Designing a minibinder against a glycine betaine monooxygenase reductase

Our target is the FAD-binding FR-type domain of the glycine betaine monooxygenase reductase subunit from Pseudomonas aeruginosa.

Target sequence: NGRHLVRCVKVIQETWDVRTFCFMADQPILFFFKPGQFVTLELEIDGEPVMRSYTISSSPSVPYSFSITIKRVPGGRVSNWLHDNLKEGQELPVHGPVGLFNAI

Starting binder: PSSEEERAVIREIERRLRDFERFVRNNDFSEEQLQLLGQAFESSLRRLLRSSGIYTDKVLIKINEALERAQDLVDELIRELRRRQ

A model of the two together, with the target as the first chain:
Amino acid sequence: NGRHLVRCVKVIQETWDVRTFCFMADQPILFFFKPGQFVTLELEIDGEPVMRSYTISSSPSVPYSFSITIKRVPGGRVSNWLHDNLKEGQELPVHGPVGLFNAI
Amino acid sequence: PSSEEERAVIREIERRLRDFERFVRNNDFSEEQLQLLGQAFESSLRRLLRSSGIYTDKVLIKINEALERAQDLVDELIRELRRRQ
């Protein structure tokens, strides 16, 4: 099963419309990914399940966390929801490529 | 990568999005077909990113924008189909 719970541990406001969301697992694990790989977030928006894929923006050489960098899309459903609602401390399930999560 | 290489990848992402949007709007696809087309578009961008080897923040952000617009459009069209049933 490639589904894992992660916690948003940092939100960085890069510009007025771009945020970077940093995630770690609740367990001491490492994230093994290659540059250009995607992660899929499992969200609930207005009572509906939503699955959306995003590029991983963090370096695989610092595997203790992973980050996504999201610009608000005018009229966009998920980018605006993430900016407005995803806060430090919140958990969500994610799905990743094979080998993304390994116990330390 | 050079600024020219980066701009070329960004233009190609934008072109693929415009082509995808036109394709799905101008045809009467079923809900299942729309879901598969959304997945195919994501795969197309994944392959483009991989083949380019250009992983600058600007390119990664553009990919995310394109994915969102494509998926929002697919979701919108599926909602329209469901209302007509």

Every structure here is modeled, and every verdict on binding is predicted from those models, not measured.

We begin with L60T, which ranks lower than the starting design. In the binder's third helix, Leu60 rests against target Thr55 and Ser57 and makes a backbone hydrogen bond to Thr55. Threonine keeps only the packing against Thr55, and salt bridges to target Lys71 and Arg77 disappear elsewhere. A shorter, more polar side chain probably fills this spot less well.

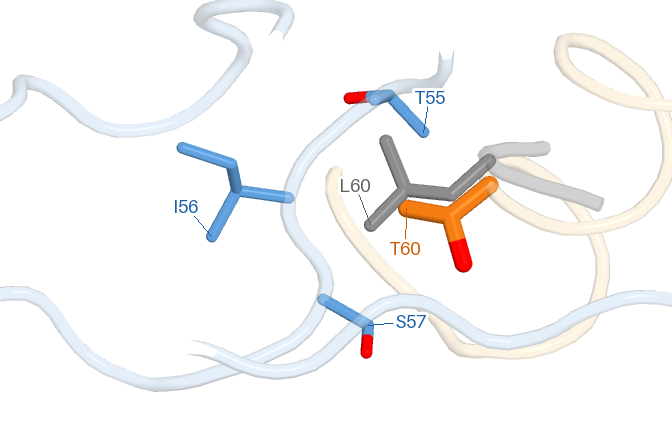
L60T beside target Thr55 and Ser57, with the old side chain gray, the new one orange and target residues blue. In every panel, a dashed line is a polar contact in that particular model; only those that persist from model to model count as bonds in the text.

Y55T+E68T underperforms badly in silico. The binder's loop residue Tyr55 normally covers target Pro35 and Gly36, while its Glu68, in helix three, hydrogen-bonds to the backbone of target Arg77, Val78 and Ser79. A carboxylate suits such a helix start, where backbone amides lie exposed. The mutant cannot be placed reliably, and we cannot apportion the blame.

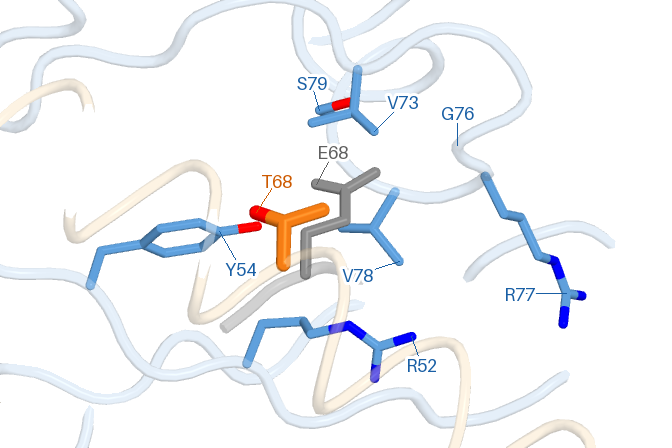
E68T near target Arg77, Val78 and Ser79.

E65K, on its own, is predicted to be very harmful. Binder Glu65, in helix three, forms a salt bridge with target Lys71 and touches Val73. Lysine reverses the charge, so repulsion is a reasonable guess, though there is no dependable model of the new contacts.

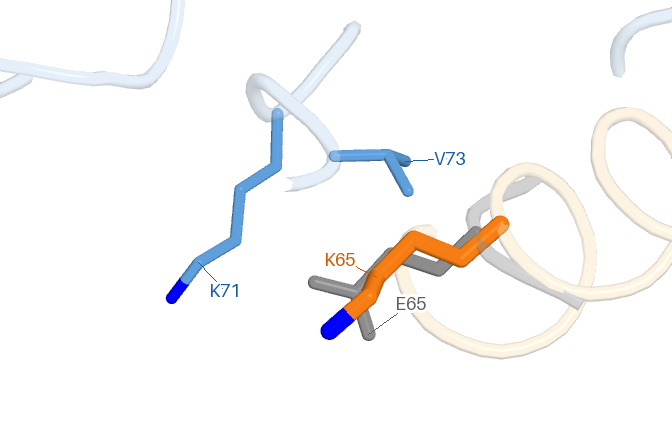
E65K with target Lys71 and Val73.

Q71M+D75E outperforms the starting design in silico and becomes the current lead. Both positions lie late in helix three and keep their partners: Met71 leans on target Arg52, and Glu75 forms salt bridges with target Arg52 and Arg77. Methionine may fit arginine's hydrocarbon stem better, and glutamate may reach the charges more easily, but neither is tested alone.

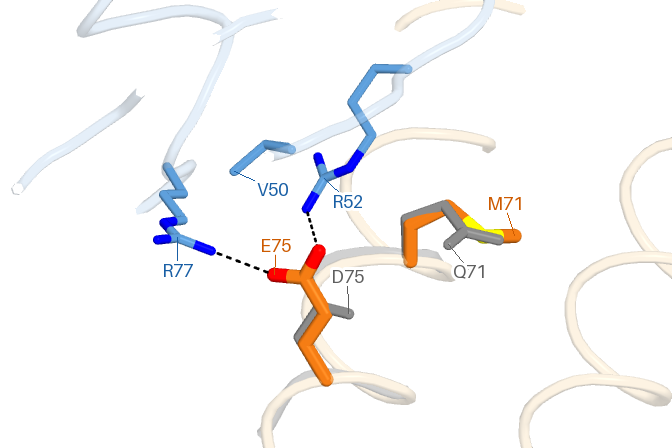
Q71M and D75E with target Val50, Arg52 and Arg77.

With Y55V+L60K+E65D, the design ranks far lower than the current lead, and its placement becomes uncertain. The mutations remove the ring over target Pro35, put a charge where leucine met target Thr55 and Ser57, and shorten the acid that paired with target Lys71. Any of these could be costly.

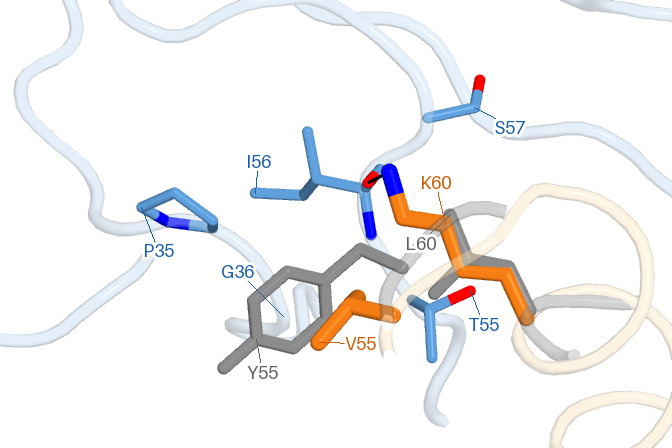
Y55V and L60K near target Pro35, Gly36, Thr55 and Ser57.

Next comes Y55Q+N64M, predicted to be severely harmful. Binder Asn64, in helix three, hydrogen-bonds to target Thr55 and to the backbones of Thr55 and Thr69. Methionine cannot reproduce that network, and glutamine lacks tyrosine's flat face for target Pro35. With no trustworthy arrangement of the complex, both remain suspects.

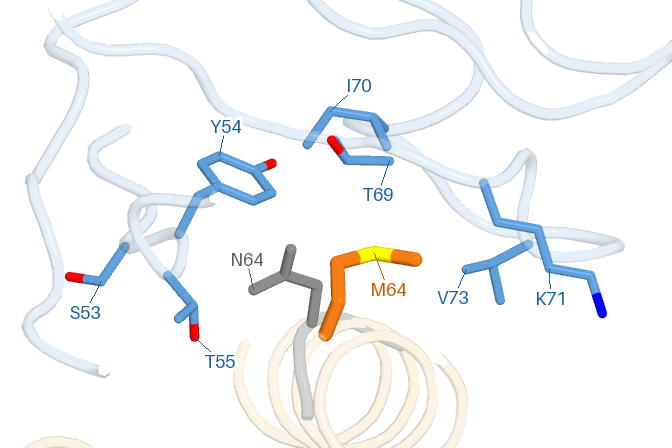
N64M among target Tyr54, Thr55 and Thr69.

S43Q+R46K+N64D ranks higher, and we carry all three mutations forward. In the binder's second helix, position 43 has no lasting target contact before or after, and Lys46 lies against target Phe38 as arginine did. Binder Asp64 keeps the hydrogen bonds to target Thr55 and adds packing there, but gives up the bond to Thr69. Binder Leu60 also loses its backbone hydrogen bond, so the contacts do not readily explain the gain.

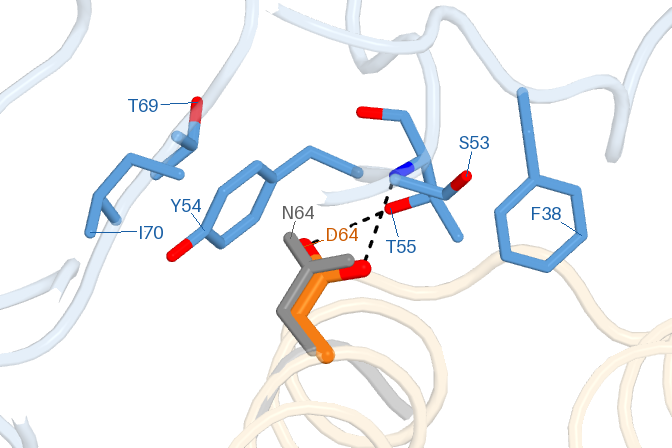
N64D with target Tyr54, Thr55 and Thr69.

E42F+L49V+R50Q, all in helix two, underperforms the current lead in silico. Binder Phe42 trades a hydrogen bond to target Ser53 for packing against Phe38 and Ser53. Binder Val49 no longer reaches target Gly36 and Phe38, while Gln50 removes a positive charge near target Lys34. That relief should be welcome, so the lost contacts presumably outweigh it.

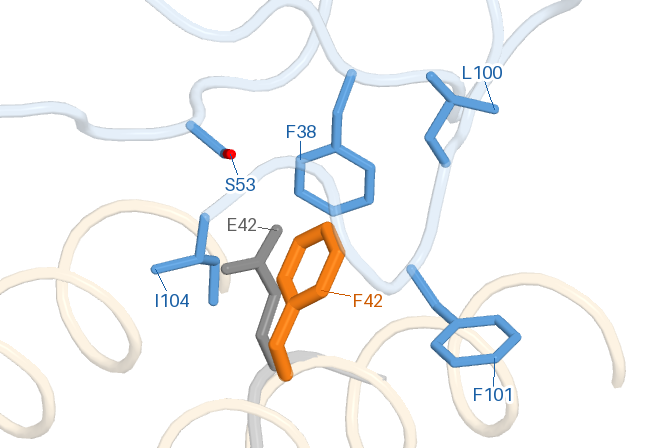
E42F beside target Phe38 and Ser53.

For I61L+M71Q+E75D, the prediction is a much lower rank. Binder position 61, in helix three, shifts from target Lys71 to Thr69. The other two mutations undo our earlier gain: Gln71 still touches target Arg52, but Asp75 pairs only with Arg52 and lets go of Arg77. That reversal plausibly contributes, so we cannot condemn Leu61.

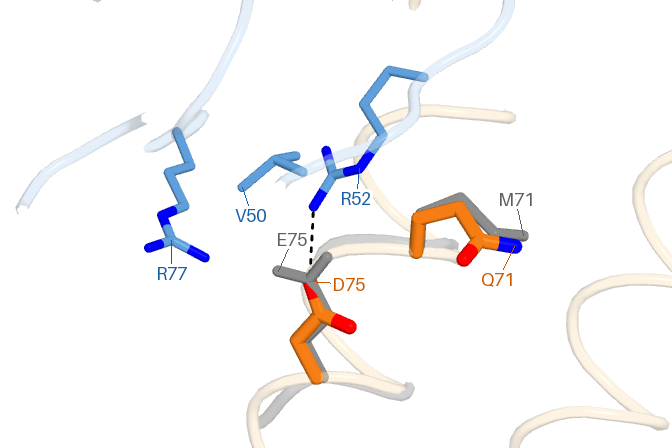
M71Q and E75D facing target Arg52 and Arg77.

V24I+Y55G+L60N is predicted to do substantial harm. Binder position 24, in helix one, stays off the interface. Gly55 abandons target Pro35 and Gly36 and may loosen the binder's loop, while Asn60 holds target Thr55 but loses Ser57, as threonine did. Lost packing is the likely cost.

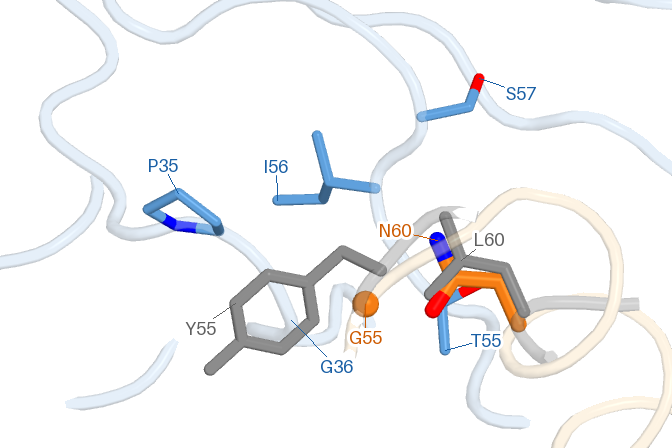
Y55G and L60N with target Pro35, Gly36, Thr55 and Ser57.

I61N+E68W+D72L ranks far below the current lead and yields no reliable bound structure. It removes the isoleucine touching target Lys71 and two binder acids: Glu68, which caps the target helix, and Asp72, which pairs with target Arg52 and bonds to the Arg77 backbone. Neither tryptophan nor leucine has a side chain that accepts such hydrogen bonds.

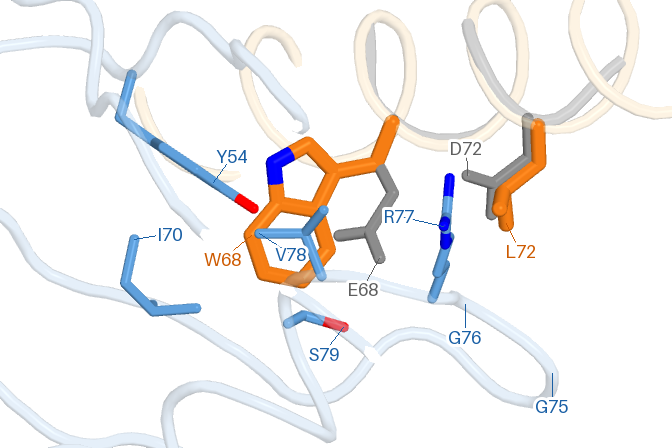
E68W and D72L, laid onto the earlier design's pose, near target Gly76, Arg77 and Ser79.

Now consider E68S, which underperforms sharply in silico. Here binder position 68 is isolated, and changing it alone leaves the binding geometry unresolved. Serine can hydrogen-bond but, like threonine, is short and neutral. The backbone of target Arg77 through Ser79 appears to need glutamate's reach, its charge, or both.

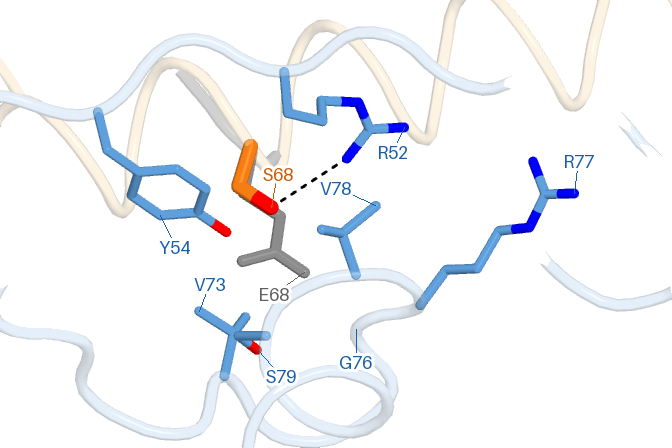
E68S near target Tyr54, Arg77, Val78 and Ser79.

S44D+D57L+I61L is predicted to be helpful and becomes the current lead. Binder position 44, in helix two, makes no consistent contact either way. In helix three, Leu57 meets target Thr69 where aspartate had no stable partner, and Leu61 moves from target Lys71 to join it. The leucines may form a small hydrophobic patch around the threonine's methyl group, although no single mutation can take the credit.

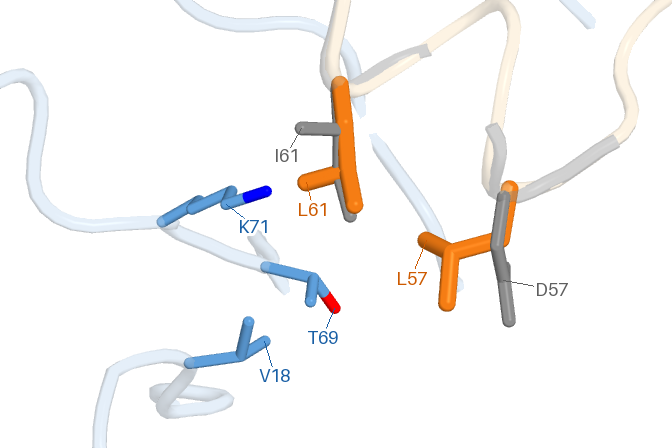
D57L and I61L around target Val18, Thr69 and Lys71.

E42N+Y55F+L57Q ranks lower. Binder Asn42 only grazes target Ser53, losing glutamate's hydrogen bond, and Gln57 hardly reaches target Thr69. Binder Phe55 still covers target Pro35 and Gly36, which points suspicion toward the other two mutations without clearing phenylalanine.

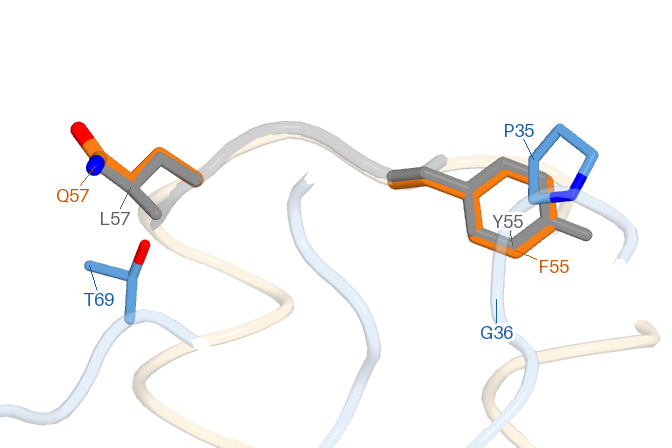
Y55F and L57Q with target Pro35, Gly36 and Thr69.

D19N+Y55R+D64N falls far behind the current lead in silico. Binder position 19, in helix one, does not engage the target. Arg55 gains a hydrogen bond to the backbone of target Pro35 but leaves Gly36, and Asn64 recovers the bond to target Thr69 while losing packing against Thr55. Notice that added hydrogen bonds do not guarantee a better prediction.

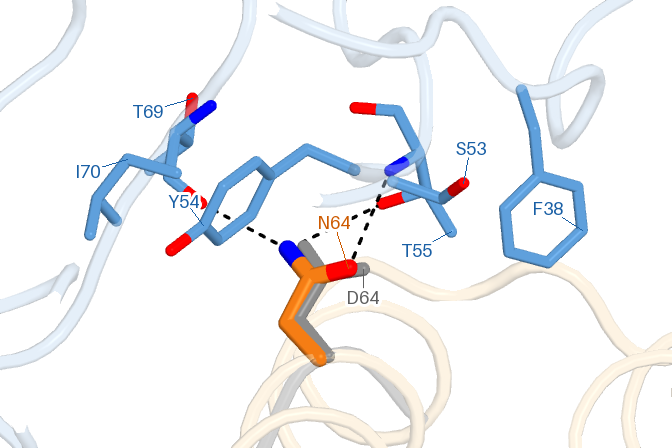
D64N beside target Tyr54, Thr55 and Thr69.

L81V is predicted to be harmless, ranking about level with the current lead, and is not kept. Near the end of binder helix three, neither side chain has a regular target partner, which fits the indifference.

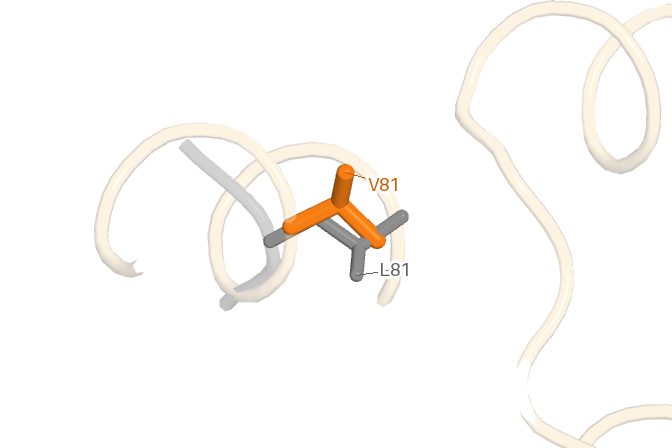
L81V, with no target residue close enough to draw.

L61H+E75D+L81V underperforms in silico. Binder His61 turns from target Thr69 to Lys71, while Asp75 this time keeps its salt bridges to target Arg52 and Arg77. Since L81V is neutral alone and again makes no lasting contact, the disrupted leucine patch or the shorter acid is the likelier cause.

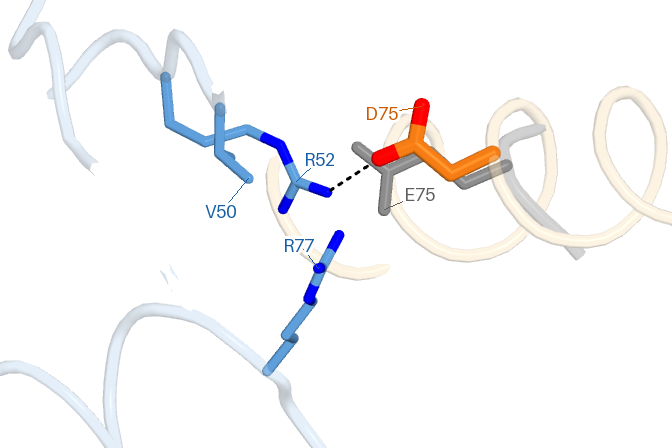
E75D with target Val50, Arg52 and Arg77.

F23A ranks higher than the current lead and is kept. Neither phenylalanine nor alanine at this position in binder helix one holds a contact with the target, so contacts cannot explain the result. A change in how the binder's helices settle together is possible, but speculative.

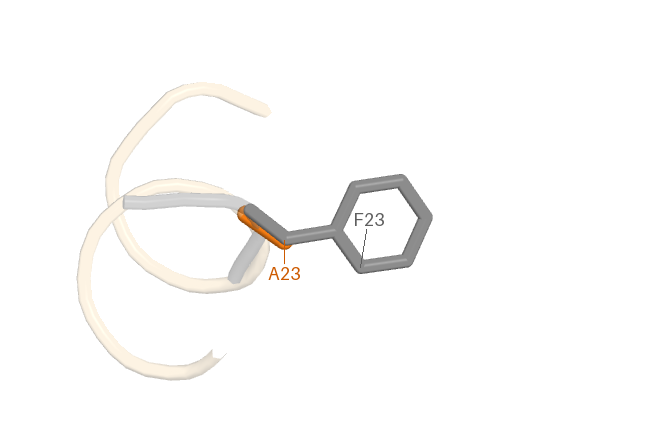
F23A, with no target residue within drawing range.

That mutant is our best design overall, ranking far higher than the start, with a confidently predicted interface. It carries F23A+S43Q+S44D+R46K+D57L+I61L+N64D+Q71M+D75E.

Final binder: PSSEEERAVIREIERRLRDFERAVRNNDFSEEQLQLLGQAFEQDLKRLLRSSGIYTLKVLLKIDEALERAMDLVEELIRELRRRQ

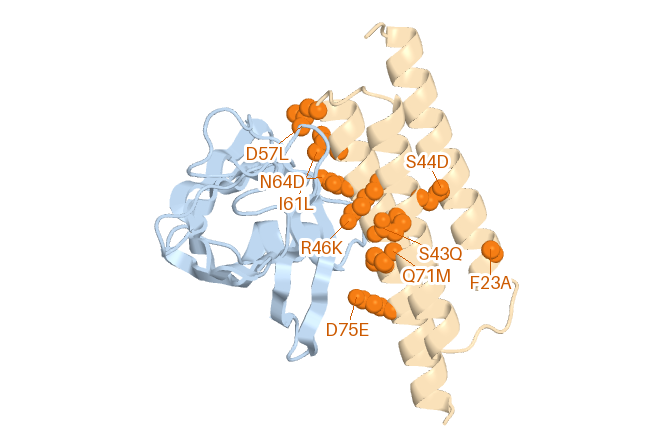
The whole final complex, target pale blue and binder pale orange, with side chains that differ from the start as orange spheres.

So what does this target want? The predictions favor an acidic face on the binder's third helix. Glu68 has the clearest support, capping the target helix at Arg77 through Ser79. Binder Asp72 and Glu75 meet target Arg52 and Arg77, with Met71 alongside, and binder Asp64 hydrogen-bonds to target Thr55.

Around those acids, the predictions favor nonpolar packing: leucines at binder positions 57 and 61 against target Thr69, leucine at 60 against target Thr55 and Ser57, and a ring at 55 over target Pro35 and Gly36. From helix two, they favor Leu49 against target Gly36 and Phe38, and Glu42 bonded to target Ser53. Most of these preferences come from combined mutations, so hold them loosely. The single mutations give the firmest predicted warnings: avoid a short, neutral residue at binder position 68, a positive charge at 65, and a small polar residue at 60.